# Substitutions in a minibinder against an anti-sigma factor antagonist

The starting design is a 73-residue minibinder that rests two helices against an anti-sigma factor antagonist from Bacillales. All structures and outcomes described here come from computation, not from experiment.

Target sequence: MNYSIVEKGNDSLEVWIEGDIDIDSTEEFDEHLVPLMEKHRSVTLSLQDVPFVDSSGIGVLLNTVRNLNDKGIAISIRNVQKEVMEVFELLEIPEILGRNVLG

Starting binder sequence: PSPRLRERLRLIKTAFEAAAMLAAERGDGLDAARRKVRELRENHEATGPAPEARRAFDFHAQRYLDFVERLNQ

A model of the two together, with the target as the first chain:
């Protein structure tokens, strides 16, 4: 898993993920991405270049959203590929996260 | 297996493994798990699955139900 960061005005952060989100992503999120996100008021996470998310990856995403929401940080997940969104919808992930997070 | 079949098998495994994770978090009972299996099966059968995909579905569905049953003692 790779990522790119774009600092925006008004304490906004864009994070662009490339590659699969799986168990190996936990360290990258916990040690690097989440600490950086916590310094901002809003975060957009783009999955445009993420072709697959396994069950561990779904857990990583859920935990990340919960952690940021608990701190009052707005987060949205954008550009989810069709096949990934199909799995999310079957598991009711948008309902769990809220439509403001995953639309 | 073909790239398409390989992708389908991966999606089946992910759906059931994530369902198990969510069931554990929410404390789902076996009735909720059976409803989830029926819902997933309807979507799966609509794809016209190959025999390998049907066998994978049945395998993962049973593992998921067994897991939920153990959670509920």
């Amino acid at each position: 898993m790779n990522y790119s960061i774009v600092e925006k005005g008004n304490d906004s952060l864009e994070v662009w993920i490339e590659g699969d989100i799986d168990i190996d992503s936990t360290e990258e999120f916990d040690e690097h991405l989440v600490p950086l996100m916590e310094k901002h008021r809003s975060v957009t996470l783009s999955l445009q270049d993420v072709p697959f998310v396994d069950s561990s990856g779904i857990g990583v995403l859920l935990n990340t959203v919960r952690n940021l929401n608990d701190k009052g940080i707005a987060i949205s997940i954008r550009n989810v590929q069709k096949e990934v969104m199909e799995v999310f919808e079957l598991l009711e992930i948008p309902e769990i996260l809220g439509r403001n997070v995953l639309g | 297996p073909s790239p398409r079949l390989r992708e389908r098998l991966r999606l089946i495994k992910t759906a059931f493994e994530a369902a198990a994770m969510l069931a554990a978090e929410r404390g789902d009972g076996l009735d909720a798990a059976r409803r989830k299996v029926r819902e997933l099966r309807e979507n799966h059968e609509a794809t016209g699955p190959a025999p390998e995909a049907r066998r994978a579905f049945d395998f993962h569905a049973q593992r998921y139900l067994d897991f939920v049953e153990r959670l509920n003692q």

Binder helix 1 runs from target Phe52, past Asp54, Ser55 and Gly59, to Ile96 and Arg66. Helix 2 meets target Leu90 through binder Lys36, Leu40 and Asn43. Each variant is made from and compared with the reference, meaning the best design so far.

## What does p.Leu11Glu do to the starting design?

The variant scores far below the reference. Binder Leu11, on helix 1, grazes target Phe52, Glu83 and Val87, whereas with glutamate the binder cannot be placed reliably. An acid near Glu83 may be unfavorable in this setting, though that is only an inference.

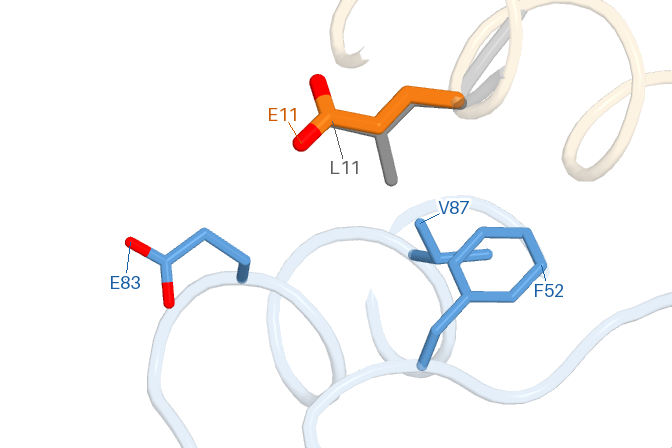
Binder p.Leu11Glu is laid onto the earlier pose, with the old side chain gray, the new one orange, and target Phe52, Glu83 and Val87 blue. Throughout, dashed lines are the polar contacts of just the one model drawn; a bond that most other predictions lack is treated as absent in the text.

## How does p.Lys36Tyr fare?

It is predicted to be severely damaging. Binder Lys36, on helix 2, donates a hydrogen bond to the backbone of target Leu90, and the variant has no dependable binding arrangement. A rigid ring probably cannot reproduce lysine's flexible reach.

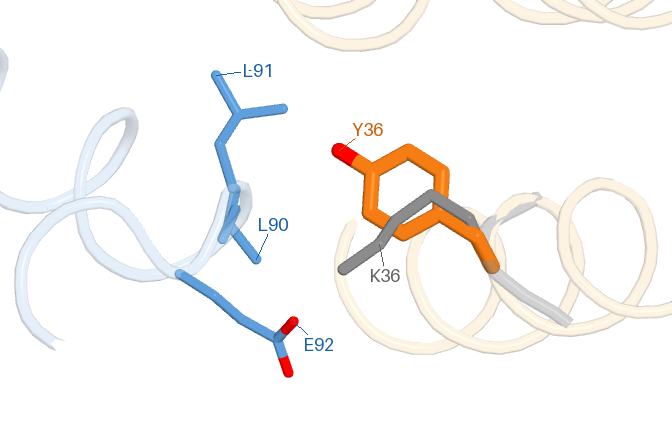
Binder p.Lys36Tyr is laid onto the earlier pose beside target Leu90, Leu91 and Glu92.

## And p.Lys36Gln?

This variant also underperforms badly in silico. Glutamine only brushes target Leu90, without the backbone hydrogen bond. Binder Glu17 also loses its bond to target Ser55, and binder Ala18 its packing against target Leu91, suggesting that Lys36 helps seat both helices.

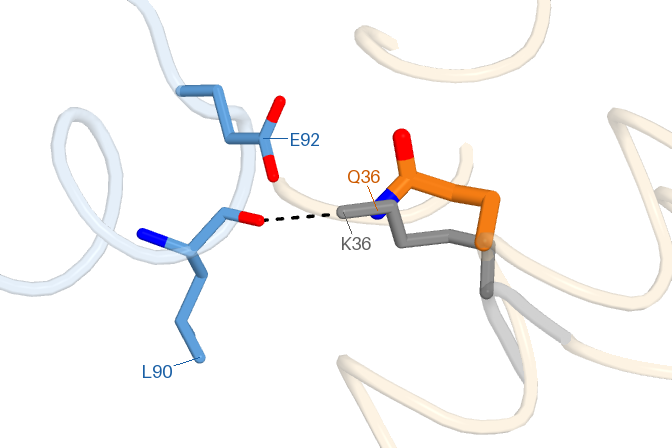
Binder p.Lys36Gln appears with target Leu90 and Glu92.

## What follows from p.Glu7Arg?

Predicted affinity is much higher, and the variant becomes the reference. Early in helix 1, binder Glu7 hardly reaches target Phe52, while arginine lies against target Glu83. Replacing a negative charge with a positive one beside that acid plausibly explains the gain.

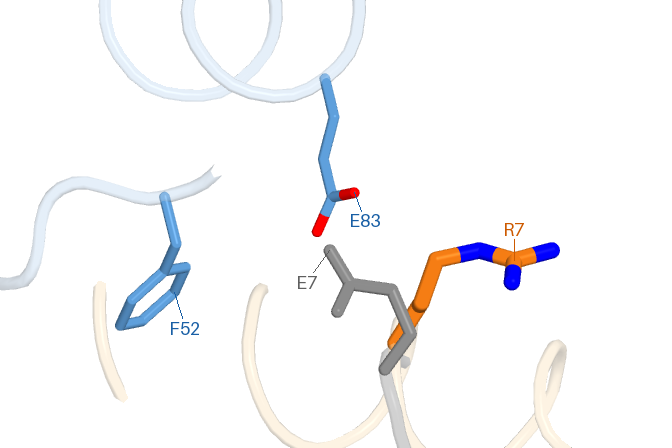
Binder p.Glu7Arg appears with target Phe52 and Glu83.

## How does p.Arg10Phe compare?

It is far inferior by the score. Binder Arg10, on helix 1, rests against target Phe52, but phenylalanine leaves the binder's placement uncertain. Although two aromatic rings can pack well, this site seems to need arginine's charge or reach.

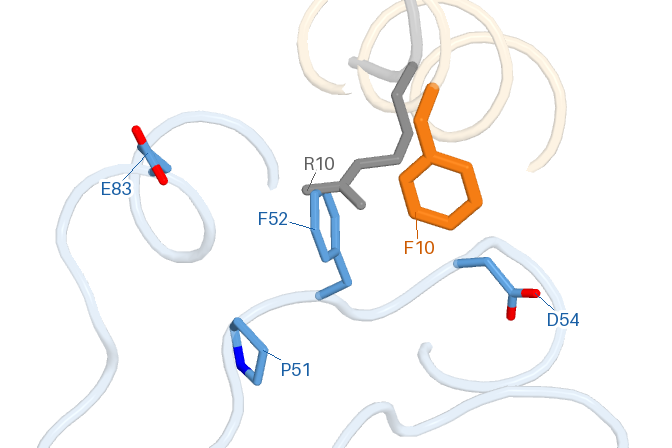
Binder p.Arg10Phe is shown with target Pro51, Phe52, Asp54 and Glu83.

## What is the effect of p.Ala15Ile?

The substitution is predicted to be advantageous and joins Arg7 in the reference. Binder Ala15, midway along helix 1, makes only glancing contact with target Leu91. Isoleucine packs against target Val87, probably filling hydrophobic space that a methyl group leaves open.

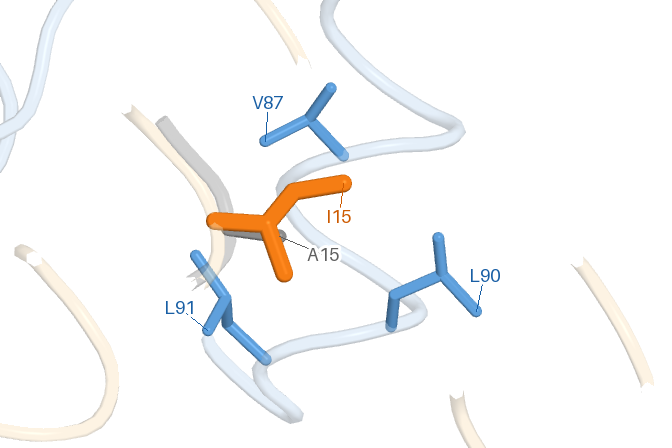
Binder p.Ala15Ile is shown with target Val87, Leu90 and Leu91.

## Where does p.Met21Leu rank?

It scores level with the reference and is not kept. Binder Met21 lies over target Gly59, while leucine skims Ser55, Gly59 and Leu62. The closer fit of methionine apparently adds little here.

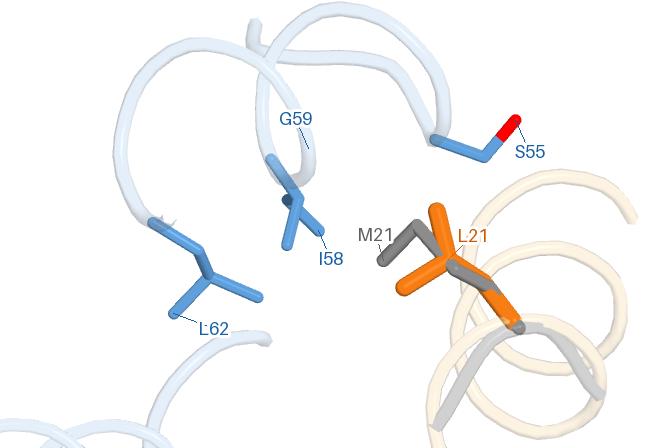
Binder p.Met21Leu appears with target Ser55, Ile58, Gly59 and Leu62.

## What happens with p.Asn43Val?

The change is predicted to be tolerated, and the reference stands. Both side chains pack against target Leu90 from helix 2, so this contact seems not to require asparagine's polar amide.

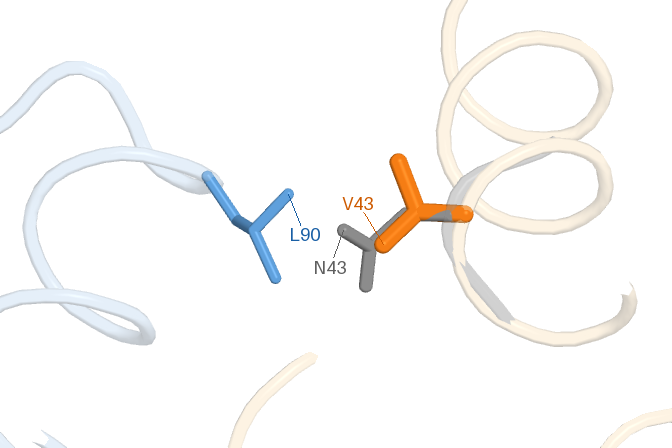
Binder p.Asn43Val is drawn beside target Leu90.

## How does p.Glu17Asp perform?

Predicted affinity is essentially unchanged, and Glu17 stays. The shorter aspartate gives up the hydrogen bond to target Ser55 and retains only faint contact. That bond may be worth little, perhaps because water can replace it.

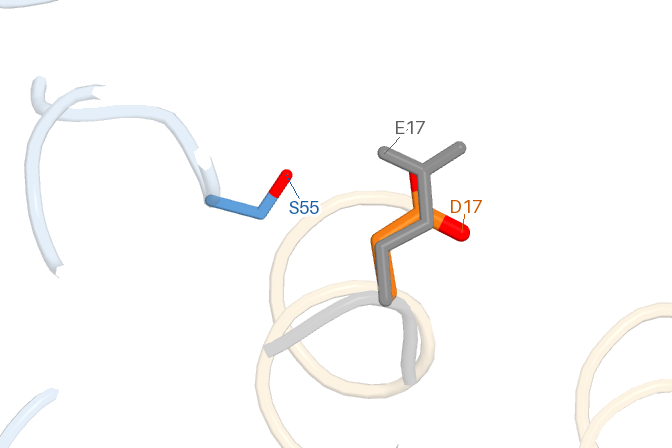
Binder p.Glu17Asp is drawn beside target Ser55.

## What comes of p.Ala18Val?

The variant scores below the reference. Binder Ala18 fits against target Ser55 and Leu91, and valine keeps both while adding Ile58. The extra contact does not explain the decline, but a branched side chain may crowd this spot or suit the helix less well.

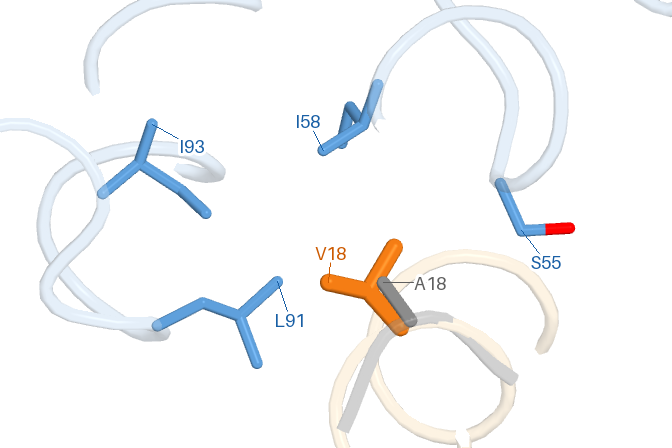
Binder p.Ala18Val appears with target Ser55, Ile58, Leu91 and Ile93.

## What about p.Leu40Arg?

Predicted affinity is lower. Binder Leu40 packs against target Leu90, whereas arginine only skirts Leu90 and Leu91, and binder Lys36 loses its backbone hydrogen bond.

Elsewhere, binder Ile15 shifts from target Val87 to Leu90, and binder Leu22 reaches target Leu91. Target Glu92 gains a salt bridge with binder Arg26 and escapes the like charge of binder Glu39. These gains apparently cannot offset the loosening of helix 2.

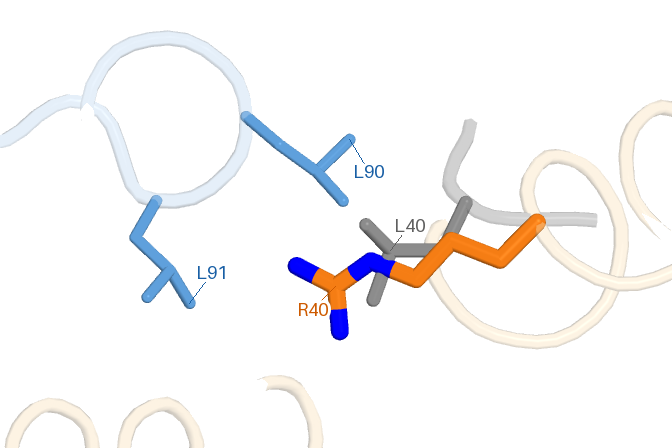
Binder p.Leu40Arg is shown with target Leu90 and Leu91.

## How does p.Thr14Asn fare?

It underperforms in silico. Binder Thr14 sits against target Asp54, and asparagine adds packing with Phe52 and hydrogen bonds to the backbone of Val53 and Ser55. Binder Leu22 also gains target Leu91. However, binder Arg7 loses the salt bridge it makes to target Glu83 in the reference, and binder Ile15 loses its packing against target Val87. The new bonds may come at the expense of the overall fit.

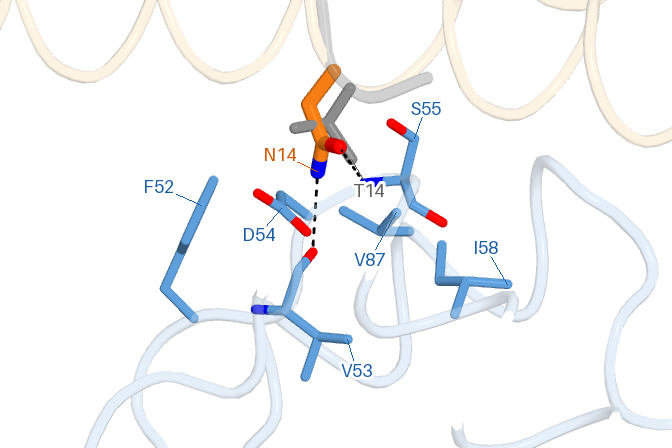
Binder p.Thr14Asn appears with target residues including Phe52, Val53, Asp54 and Ser55.

## What does p.Leu22Arg do?

It is predicted to be strongly damaging. Like binder Leu22, arginine lies against target Ile96, but it brings a positive charge close to target Arg66. Repulsion is a likely cause, and binder Ile15 also loses its packing against target Val87.

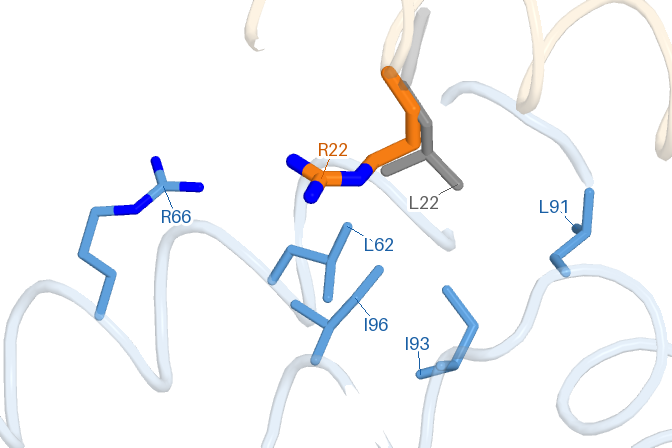
Binder p.Leu22Arg is shown with target Leu62, Arg66, Leu91, Ile93 and Ile96.

## What does p.Leu11Glu do to the current reference?

The variant is superior by the score and becomes the reference. Here binder Leu11 packs against target Phe52 and Glu83, while glutamate packs against Phe52 and Val87. Binder Arg7 loses its salt bridge to target Glu83 and settles against Phe52.

The same substitution is predicted to be highly damaging in the starting design, which lacks p.Glu7Arg/p.Ala15Ile. Arg7, a helical turn away, may balance a charge that Glu7 would repel, but no variant separates its role from that of Ile15.

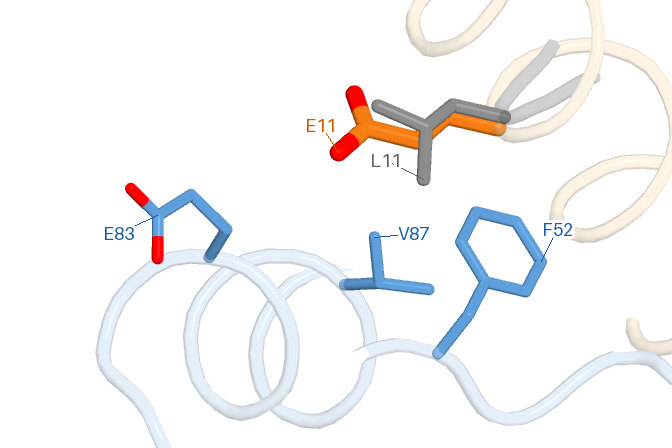
Binder p.Leu11Glu appears with target Phe52, Glu83 and Val87.

## How does p.Ile15Leu compare?

It scores about the same, so Ile15 remains. Leucine preserves the packing against target Val87 and extends it to Leu90 and Leu91. Covering more of this hydrophobic patch brings no evident benefit.

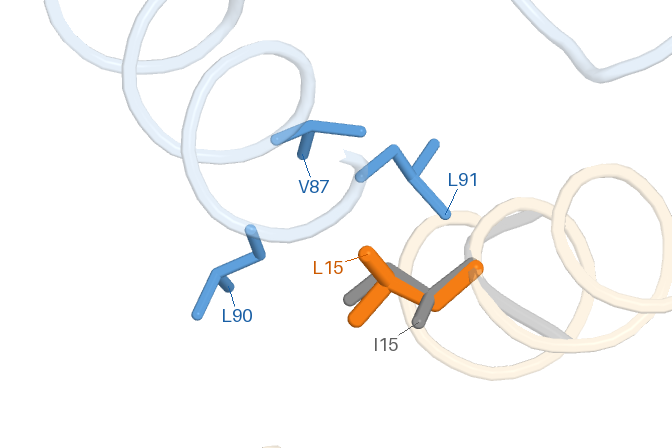
Binder p.Ile15Leu is drawn with target Val87, Leu90 and Leu91.

## What is the effect of p.Leu22Ile?

The substitution is predicted to be tolerated but is not carried forward. Both isomers rest against target Ile96, and binder Met21 picks up target Ile58. Isoleucine presumably fits because it keeps the site hydrophobic and uncharged.

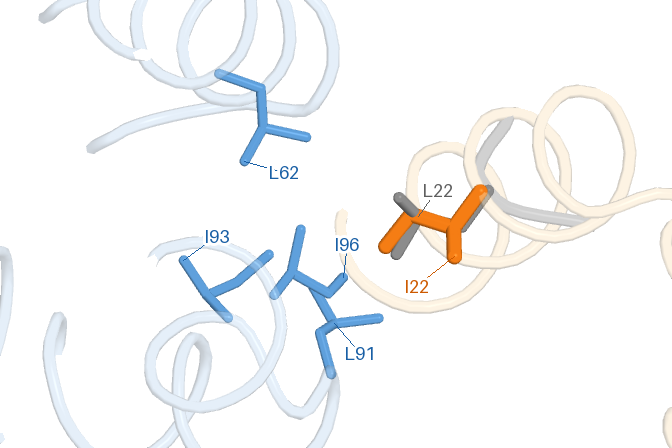
Binder p.Leu22Ile appears with target Leu62, Leu91, Ile93 and Ile96.

## Where does p.Glu25Asp rank?

It matches the reference in silico and is not adopted. Binder Glu25, late in helix 1, forms a salt bridge with target Arg66, which aspartate scarcely reaches. Either the bridge contributes little, or new packing of binder Arg7 against target Glu83 compensates.

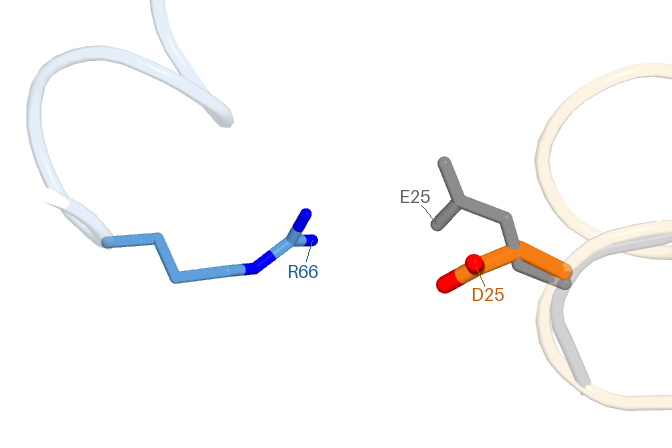
Binder p.Glu25Asp is drawn beside target Arg66.

## What happens with p.Ile15Val?

Predicted affinity is about the same, leaving the reference in place. Valine still packs against target Val87, and binder Arg7 gains packing and a salt bridge with target Glu83. A smaller branched side chain appears sufficient.

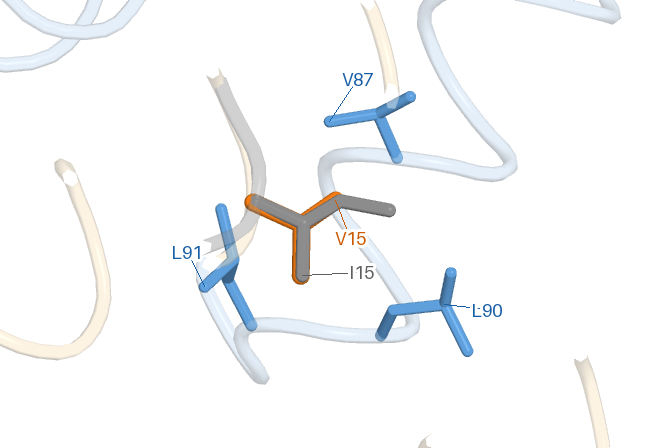
Binder p.Ile15Val is shown with target Val87, Leu90 and Leu91.

## Which design ranks best overall?

The best design carries p.Glu7Arg/p.Leu11Glu/p.Ala15Ile and scores far above the start, with a confidently predicted interface.

Final binder sequence: PSPRLRRRLREIKTIFEAAAMLAAERGDGLDAARRKVRELRENHEATGPAPEARRAFDFHAQRYLDFVERLNQ

Binder Arg7, Arg10 and Glu11 gather around target Phe52. Arg7 also hydrogen-bonds to the backbone of target Pro51, Arg10 forms a salt bridge with target Asp20, and Glu11 joins Ile15 against target Val87.

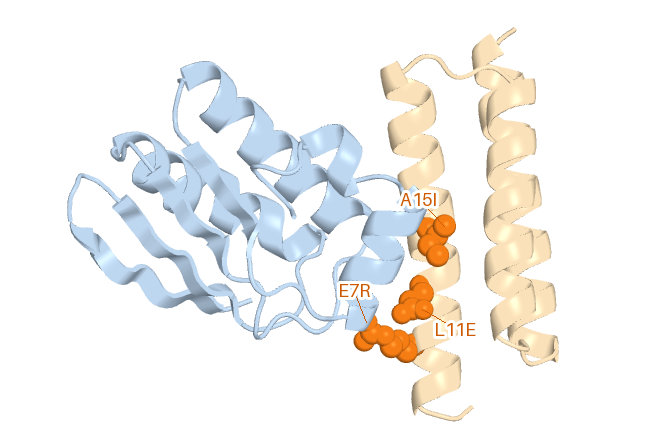
The whole final complex shows the target in pale blue, the binder in pale orange, and the side chains of p.Glu7Arg/p.Leu11Glu/p.Ala15Ile as orange spheres.

## What does this target want from a binder?

On binder helix 1, the predictions favor arginines at positions 7 and 10 near target Phe52, and isoleucine, leucine or valine at 15 against target Val87. They prefer threonine at 14, a small alanine at 18, and leucine or isoleucine at 22 against target Ile96. Glutamate at 11 is favored only in the background containing Arg7 and Ile15.

On helix 2, they favor holding target Leu90 with lysine at 36 for its backbone and leucine at 40 for packing. Binder positions 17, 21, 25 and 43 accept the modest changes tried.

The predictions argue against replacing binder Lys36, putting phenylalanine at 10, or introducing arginine at the hydrophobic positions 22 and 40. They also disfavor asparagine at 14 and valine at 18, where added contacts come with lower predicted affinity.